# Substitutions in an antibody Fv against 5-formyltetrahydrofolate cyclo-ligase

The target is 5-formyltetrahydrofolate cyclo-ligase from Paraglaciecola: MHKLLGLETSQRQAIRSDYRKKRQALSSKEQSTAAHNLLKTCLTSTTLAQSKTIACYIANDGEIDPVAIIDYCWQQGKRVLLPVLHPFSKGHLLFVEYHPKSPTRKNVYGIDEPIANSTNIHTLDNIELILTPLVAFDAKGNRLGMGGGYYDRTLAPIRRDSLPTQLIGLAHTCQQTDQLLTDSWDIPLNAIATPDQFFDVS

The starting Fv, numbered sequentially along each chain: VH: QVQLVQSGAEVKKPGSSVKVSCKASGGTFSSSVISWVRQAPGQGLEWMGRIVVKDGTTNYAQKFQGRVTITADESTSTAYMELSSLRSEDTAVYYCASLTLLSFSAGDIDEIWGQGTMVTVSS VL: DIQMTQSPSSLSASVGDRVTITCRASQGIDTYLAWYQQKPGKAPKLLIYDDFNLYTGVPSRFSGSGSGTDFTFTISSLQPEDIATYYCQQRGSDTWTFGGGTKVEIK

A model of the two together, with the target as the first chain:
């Protein structure tokens, strides 16, 4: 049991390392082109276009940049949310409204984030679409994040309570792998979008 | 893998300045927060300051304000720490450390340390 | 800058013992505390960040707890390879601060 669990954990960590390097190796031009094409791919499905409240993220560490999607959402009058660390529920995220004029503050790492308050926090049942970053994925919709589990813990109620919220993973094309071992707490996605392809997995 | 390789040991006279380099290999330098930490012989760790590489924001410990300057050059993936008006008490090993946020939320991090640079200040 | 008071400054314990180290911040830092291990001649190694998050590859015998101003680091069963100096570091503001360190030795 312990030996088998240790082997599975080591395999997932090796995959994280390998695929993190792949996304990190992309040039700024490759990242910019990917960001543009990602919106086009997302719009081949009606999910983004029909959603009114969308949670997204700010790209870091070579993650595919959803900036074109965020701009599209604002141009269409959609509400865009960003995750911040939950101040009281360790290992969880809150989703906070984000606008071009949103007040921000530096977090403890010096990174700007939107300021949460009682008027701009949204619960999962009020969010129609969540766009999540990932490190690796397969064609079946299995995904691998960075191992801290913040998205999986935060989004678990969507499946547990059968919420209608749709989950789309965003990735570079180079982040696709043949097959991932799943963990029981890995939240399944409804789709995965890359600059080149939309994978409907629902 | 990200690695941090620091410049070599230096011997300096009191009143002079030292500039230690910290070169990152790997693709995440622009996403990093680079800290500088020193340790005098037989003493504890002392945080000096940091730079947020993406926007150039710096923060310095009050003790070093006015003597330390931290910079980053994205084109060479190199951070620098310059300490001026050196005194014998500045004799220490100087470390750089890179903290990379693996997601916007800062819940997942990667942290890498350089090997350290000995700076000796003697007359 | 936020001051960190770490205690004890040193301790000796037997293999298998539970070891506890404490840090107190001069003002509230929520859960933004890290714990480091350092062996002679080597750079510090991150063990725990944000109070309770075990850094990748760190054995589960290491743990942290606390919030606000009072924090505790625990080694549940001391091993020979745990001989080192341990430091807390607050990250609750834009300037960070280490505690004074705790030297851990085997009896």
């Amino acid at each position: 049991m312990h030996k088998l669990l240790g082997l599975e954990t080591s395999q997932r960590q090796a995959i994280r390392s390998d695929y993190r390097k792949k996304r990190q190796a992309l040039s700024s031009k490759e990242q910019s082109t990917a960001a543009h094409n990602l919106l086009k791919t997302c719009l081949t499905s009606t999910t983004l276009a029909q959603s009114k409240t969308i949670a997204c993220y700010i790209a870091n560490d070579g993650e595919i940049d959803p900036v074109a999607i965020i701009d599209y959402c604002w141009q269409q009058g959609k509400r865009v949310l960003l995750p911040v660390l939950h101040p009281f529920s360790k290992g969880h995220l809150l989703f906070v409204e984000y606008h071009p004029k949103s007040p921000t503050r530096k977090n403890v790492y010096g990174i700007d984030e939107p300021i949460a308050n009682s008027t701009n926090i949204h619960t999962l049942d009020n969010i129609e679409l969540i766009l999540t970053p990932l490190v690796a994925f397969d064609a079946k919709g299995n995904r691998l994040g960075m191992g801290g589990g913040y998205y999986d813990r935060t989004l678990a109620p969507i499946r547990r309570d059968s919420l209608p919220t749709q989950l789309i993973g965003l990735a570079h094309t180079c982040q696709q792998t043949d097959q991932l071992l799943t963990d029981s707490w890995d939240i399944p996605l409804n789709a995965i979008a890359t600059p080149d392809q939309f994978f409907d997995v629902s | 893998q990200v690695q941090l390789v620091q410049s070599g040991a230096e011997v300096k006279k009191p009143g002079s300045s030292v500039k230690v380099s910290c070169k990152a290999s790997g693709g995440t330098f622009s996403s990093s927060v680079i800290s500088w930490v020193r340790q005098a012989p037989g003493q504890g760790l002392e945080w000096m300051g940091r730079i947020v590489v993406k926007d150039g924001t710096t923060n310095y410990a009050q003790k070093f304000q006015g003597r330390v300057t931290i910079t980053a050059d994205e084109s060479t993936s190199t951070a620098y720490m310059e300490l001026s008006s050196l005194r014998s008490e500045d004799t220490a090993v100087y470390y750089c450390a890179s903290l990379t946020l693996l997601s916007f939320s800062a819940g997942d991090i990667d942290e890498i340390w350089g090997q350290g640079t000995m700076v000796t200040v003697s007359s | 800058d936020i001051q960190m008071t770490q205690s004890p400054s040193s301790l000796s314990a037997s293999v298998g013992d539970r070891v506890t180290i404490t840090c107190r911040a001069s003002q509230g830092i929520d859960t933004y505390l890290a714990w480091y291990q350092q062996k002679p001649g080597k750079a510090p190694k991150l063990l725990i960040y944000d109070d309770f998050n075990l850094y990748t590859g760190v054995p589960s015998r290491f743990s942290g707890s606390g919030s606000g101003t009072d924090f505790t680091f625990t080694i549940s069963s001391l091993q020979p390879e745990d001989i080192a100096t341990y430091y807390c570091q607050q990250r609750g503001s834009d300037t960070w601060t280490f505690g004074g360190g705790t030297k851990v030795e085997i009896k």

Nothing here is measured; every structure and outcome is a computed prediction.

## Heavy CDR-H3 and CDR-H1

The predicted affinity conferred by heavy T100→Y with heavy F104→L trails that of the starting design, which remains the reference. Heavy T100 rests against target D61, whereas tyrosine only grazes target R20. Heavy F104 lies against target I58, L82, E113 and P114; the smaller leucine keeps I58 and adds I111. Either loss of packing could be responsible.

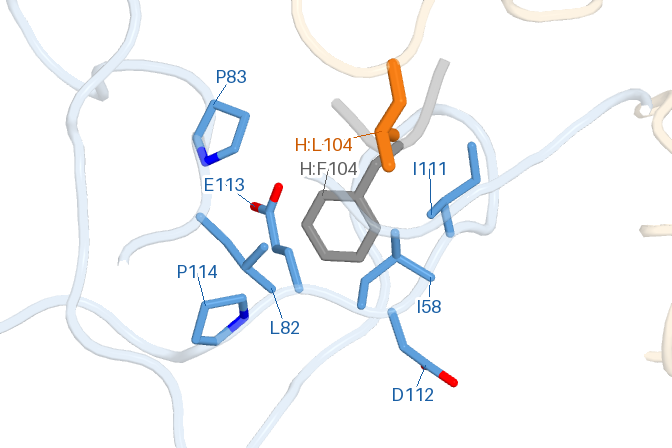
Heavy F104→L near target I58, L82 and I111, with the old side chain gray, the new one orange and target residues blue. Dashes in these pictures mark polar contacts in a single prediction; a bond that most other predictions lack is treated as absent in the text.

Relative to the reference, heavy L102→Q is predicted to make the Fv a better binder. Leucine touches target R20, D61 and M146, while glutamine keeps only M146. Next door, the heavy S103 backbone gains a hydrogen bond to target E63. A polar amide may suit these charged surroundings better than a hydrocarbon. The substitution is carried forward.

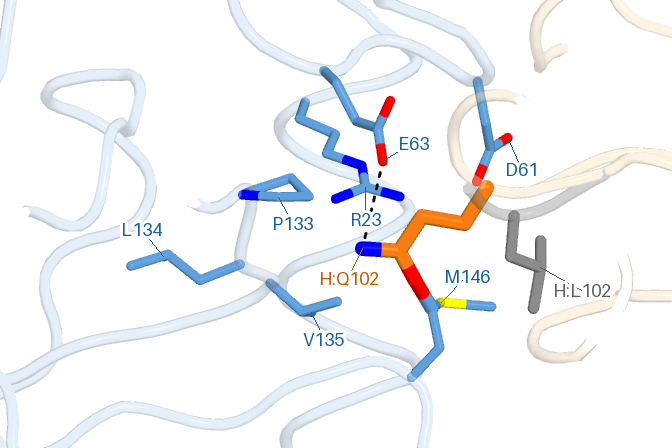
Heavy L102→Q with target D61, E63, P133 and M146.

If heavy G107→E were made, binding would probably be compromised. Glycine lightly brushes target L85 and Y150, and glutamate settles against Y150. That contact may not repay the cost of confining a charge or losing glycine's backbone freedom. Glycine stays.

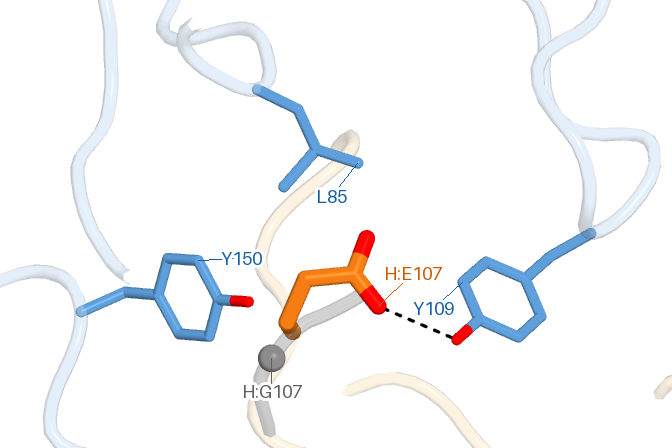
Heavy G107→E with target L85, Y109 and Y150.

With heavy G27→L and heavy S31→R, the complex is expected to form about as readily. Leucine only skims target Q24 and D61. Arginine leans on target N60, giving up serine's hydrogen bonds to N60 and the D61 backbone. New hydrogen bonds from heavy G26 and T28 to the target may compensate. Neither substitution is kept.

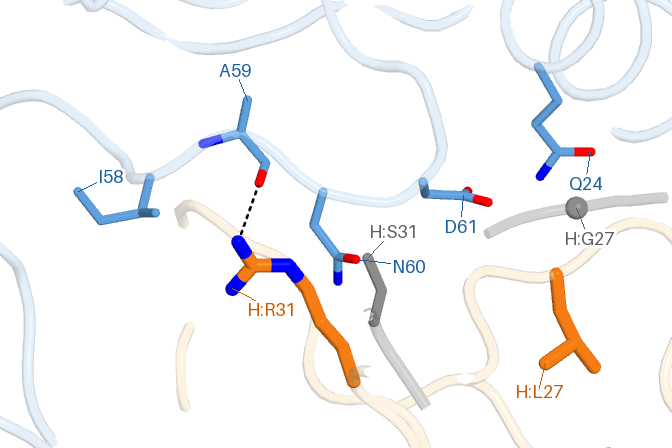
Heavy S31→R and G27→L with target Q24, N60 and D61.

## The light framework

Light Y49→F, just before CDR-L2, disfavors binding in the prediction. Tyrosine makes glancing contact with target G148, while phenylalanine holds no lasting contact, and heavy S103 loses a hydrogen bond to target E63. The hydroxyl seems to matter more than its slight contact suggests, and tyrosine is retained.

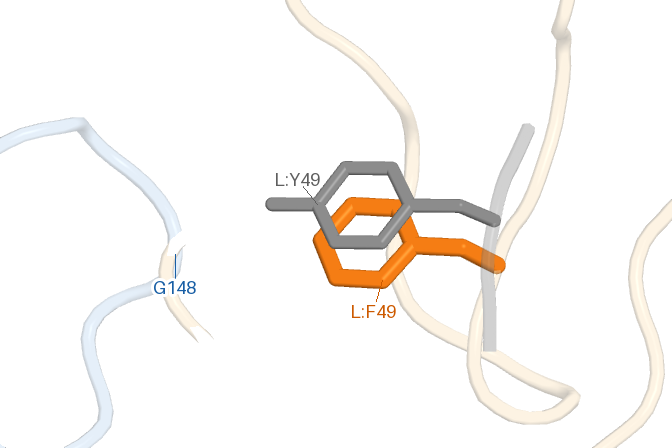
Light Y49→F with target G148.

Under light Y49→G, predicted binding is far worse. The brush with target G148 again disappears, and light F52 also comes away from target K90. Removing the ring costs more than removing the hydroxyl, so the tyrosine may support the neighboring loops. The reference stands.

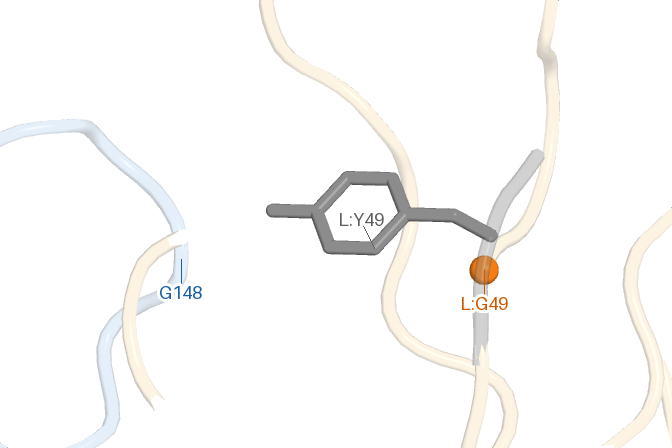
Light Y49→G with target G148.

## Heavy CDR-H3 and CDR-H2

The computed affinity conferred by heavy S103→G with heavy I109→L exceeds that of the reference. Glycine gives up serine's contact with target Y57 and its side-chain hydrogen bond to target E63, but keeps the backbone bond. Leucine just reaches target Y109 and M146, where isoleucine has no stable contact. Heavy Q102 now meets target P133 and hydrogen-bonds to the M146 backbone, suggesting a better-seated loop. Both substitutions are kept, though their shares cannot be separated.

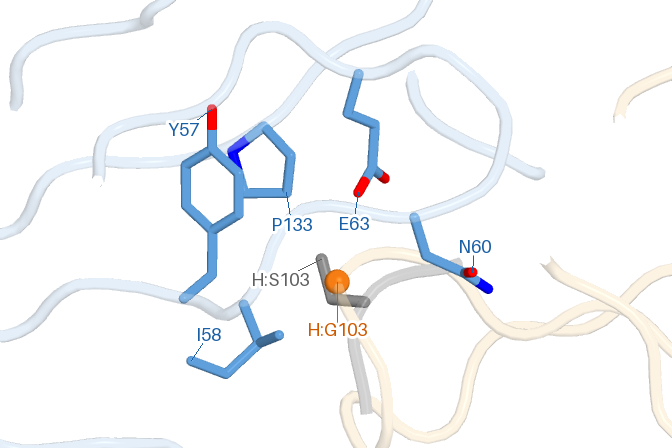
Heavy S103→G with target Y57, E63 and P133.

Relative to the reference, heavy K54→R with heavy T57→N yields a better predicted binder. Lysine only grazes target I58, whereas arginine, with its several donors, hydrogen-bonds to target N60 and the A59 backbone. Asparagine, like threonine, skims target K106, and it also brushes G110. Heavy F104 gains a backbone-to-backbone hydrogen bond with target I58. The pair joins the reference.

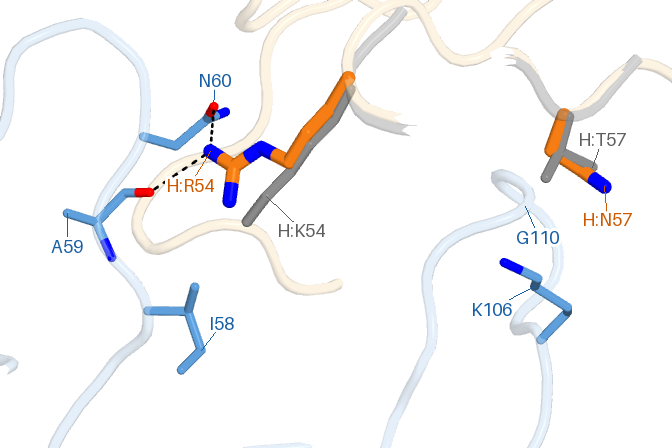
Heavy K54→R and T57→N with target A59, N60, K106 and G110.

## Light CDR-L2 and its neighbors

If light F52→Y were made, binding would probably be severely compromised. Phenylalanine lies against target K90, G91 and R153. Tyrosine hydrogen-bonds to the K90 and G91 backbones but loses R153, while light N53 and G66 lose their bonds to target G148 and K90, respectively. Accommodating the hydroxyl may displace the loop. The variant is dropped.

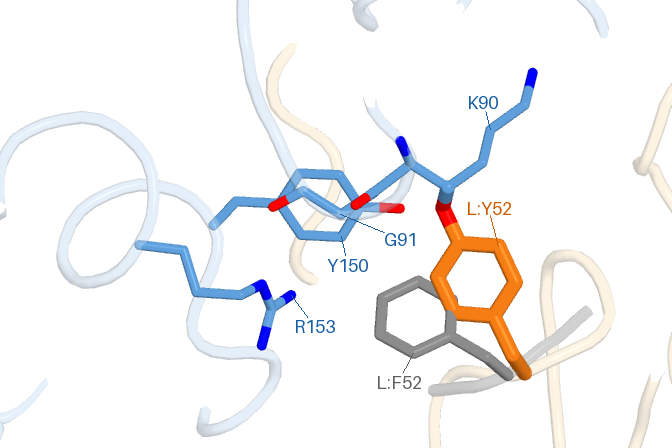
Light F52→Y with target K90, G91 and R153.

With heavy A106→V and light F52→Y, the complex is predicted to form far less readily. Alanine fits against target L85 and Y109, whereas the branched valine only brushes L85 and L93. Tyrosine repeats its backbone hydrogen bonds. Because light F52→Y alone carries a large penalty, valine's own effect is unclear. Neither is kept.

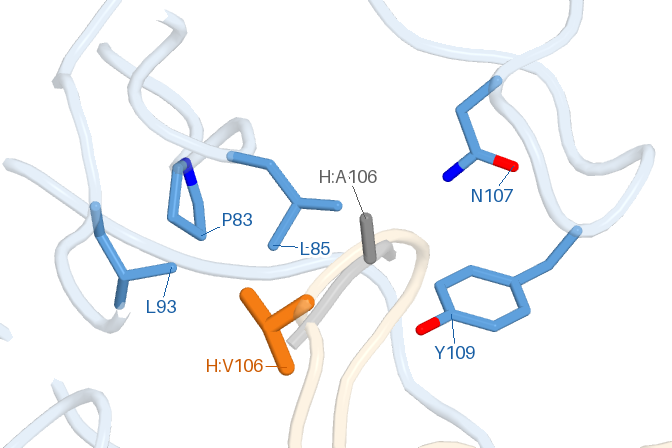
Heavy A106→V with target L85, L93 and Y109.

Light D50→M within CDR-L2 disfavors modelled binding. Aspartate's hydrogen bond to target Y150 gives way to nonpolar contact with target L85, and heavy D108 also loses its hold on Y150. The short carboxylate may help organize this polar patch, and it stays.

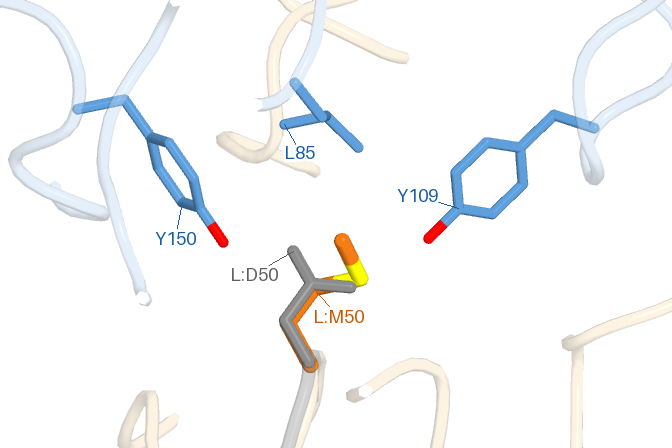
Light D50→M with target L85, Y109 and Y150.

## Heavy and light contacts across the site

Under heavy D108→W and light Y32→M, predicted binding is far worse. Aspartate hydrogen-bonds to the backbone of target G148, G149 and Y150, a natural role for a carboxylate. Tryptophan instead lies against target R20 and M146 and bonds to the M146 backbone, while heavy Q102 loses M146. Methionine keeps tyrosine's contact with target L85 but trades V108 for Y109. The lost aspartate network is a plausible cause, though not isolated. The pair is discarded.

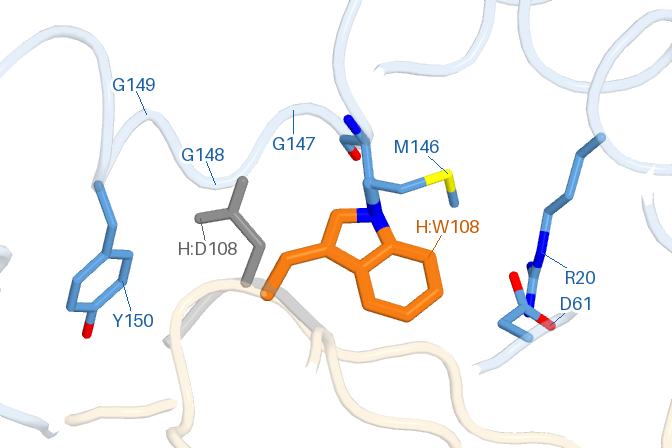
Heavy D108→W with target R20 and M146 through Y150.

The predicted affinity conferred by heavy S31→T with light Y49→N falls far below that of the reference. Threonine touches target N60 without serine's hydrogen bonds to N60 and D61, and heavy R54 loses its bond to target A59. Asparagine lacks tyrosine's faint contacts with target G148 and Y150. Either substitution could contribute, and neither is adopted.

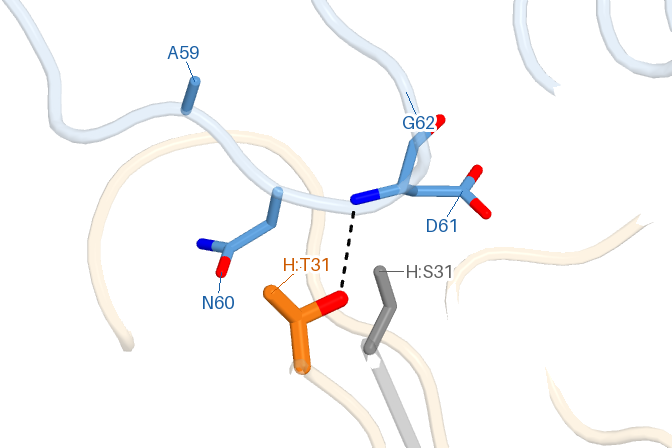
Heavy S31→T with target A59, N60 and D61.

Relative to the reference, heavy R54→K is predicted to make the Fv a poorer binder. Lysine retains the positive charge but loses the hydrogen bonds to target A59 and N60. Since heavy N57 remains, this reversal isolates a benefit of arginine, probably from the reach and geometry of its guanidinium group. Arginine stays.

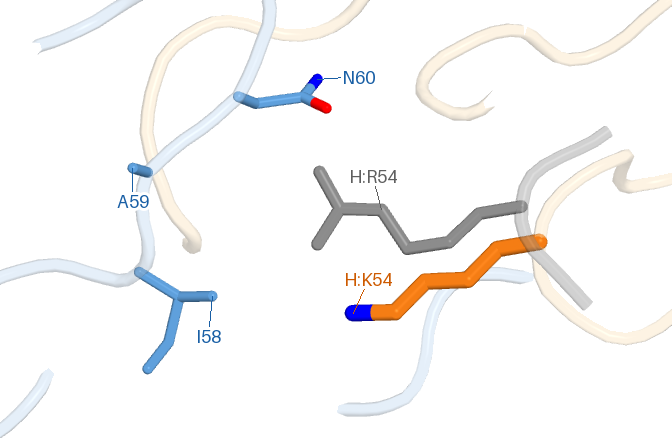
Heavy R54→K with target I58, A59 and N60.

If heavy D110→F and light Y49→G were made, binding would probably be greatly weakened. Phenylalanine still rests on target R20 but cannot form aspartate's salt bridge, and glycine loses touch with target G148 and Y150. Light Y49→G alone is very costly in an earlier reference, so the salt bridge's worth remains uncertain. The reference is unchanged.

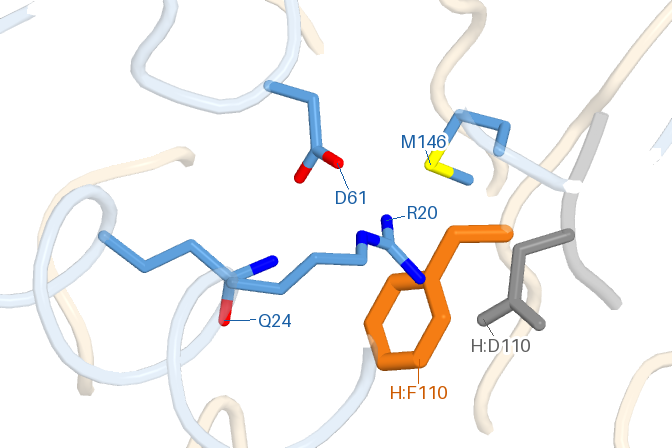
Heavy D110→F with target R20, Q24, D61 and M146.

With heavy R54→K and heavy Q102→F, the complex is expected to form less readily. Lysine merely grazes target A59 and N60. Phenylalanine touches target R20, D61 and M146, as the original leucine does, without glutamine's bond to the M146 backbone. Lysine alone is already unfavorable, so phenylalanine's part is unresolved. Both are set aside.

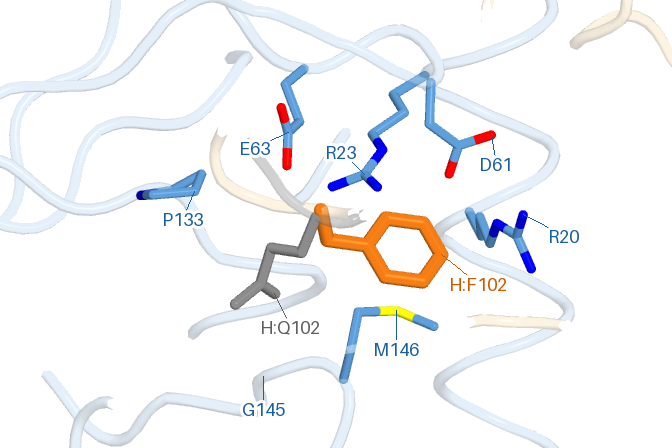
Heavy Q102→F with target R20, D61, P133 and M146.

Light D50→E within CDR-L2 is predicted to disfavor binding. The longer side chain hydrogen-bonds to target Y109 instead of Y150, and heavy A106 comes away from target L85 and Y109. Together with the methionine variant, this suggests that the carboxylate's placement matters and charge alone is insufficient. Aspartate is retained.

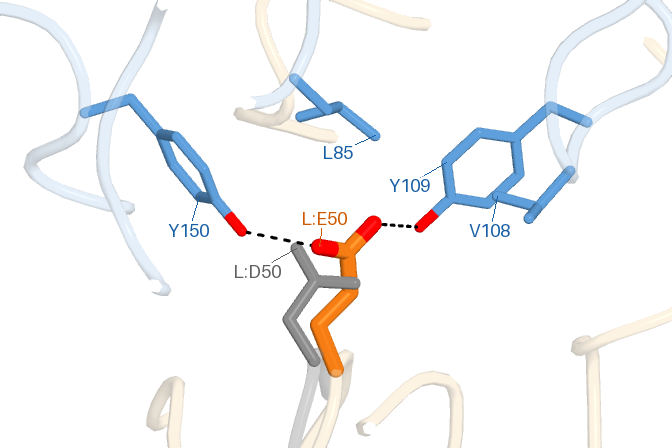
Light D50→E with target L85, Y109 and Y150.

## The whole interface

The best design carries heavy K54→R, T57→N, L102→Q, S103→G and I109→L, with the light chain unchanged. It is predicted to bind far better than the start, and its interface is modelled with confidence.

Its sequence: VH: QVQLVQSGAEVKKPGSSVKVSCKASGGTFSSSVISWVRQAPGQGLEWMGRIVVRDGNTNYAQKFQGRVTITADESTSTAYMELSSLRSEDTAVYYCASLTLQGFSAGDLDEIWGQGTMVTVSS VL: DIQMTQSPSSLSASVGDRVTITCRASQGIDTYLAWYQQKPGKAPKLLIYDDFNLYTGVPSRFSGSGSGTDFTFTISSLQPEDIATYYCQQRGSDTWTFGGGTKVEIK

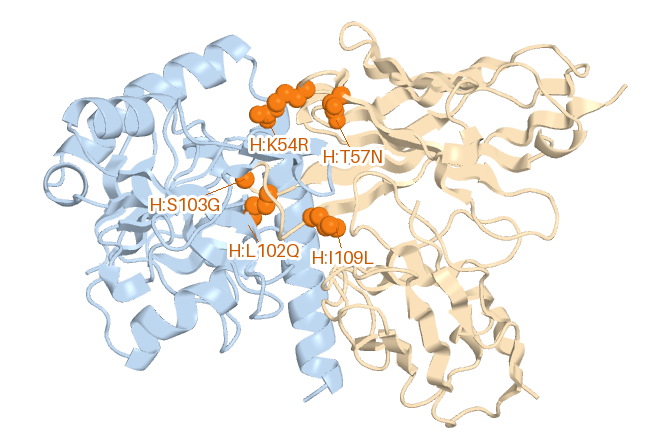
The final complex, with the target pale blue, the binder pale orange and side chains that differ from the start as orange spheres.

The predictions favor well-placed hydrogen bonds to the target's loops, often to their backbone. Heavy S31 and R54 serve target A59 to D61, heavy Q102 serves target M146, and heavy D108 serves target G148 to Y150. Single substitutions support arginine over lysine at heavy 54, glutamine over leucine at heavy 102, glycine at heavy 107 and aspartate at light 50.

They also favor tyrosine at light 49, despite its slight contact, and phenylalanine at light 52 against target K90 and R153. Heavy F104 on target I58, small residues at heavy 103 and 106, and the salt bridge from heavy D110 to target R20 belong to the favored design, but like heavy S31 and D108 they are tested only in pairs.

On these predictions, the changes to avoid are trimming light Y49, adding a hydroxyl to light F52, placing glutamate at heavy 107 and replacing short hydrogen-bonding side chains with bulkier ones at the target's G148 to Y150 stretch. Even substitutions that preserve charge can lower predicted affinity when they move or remove a hydrogen bond.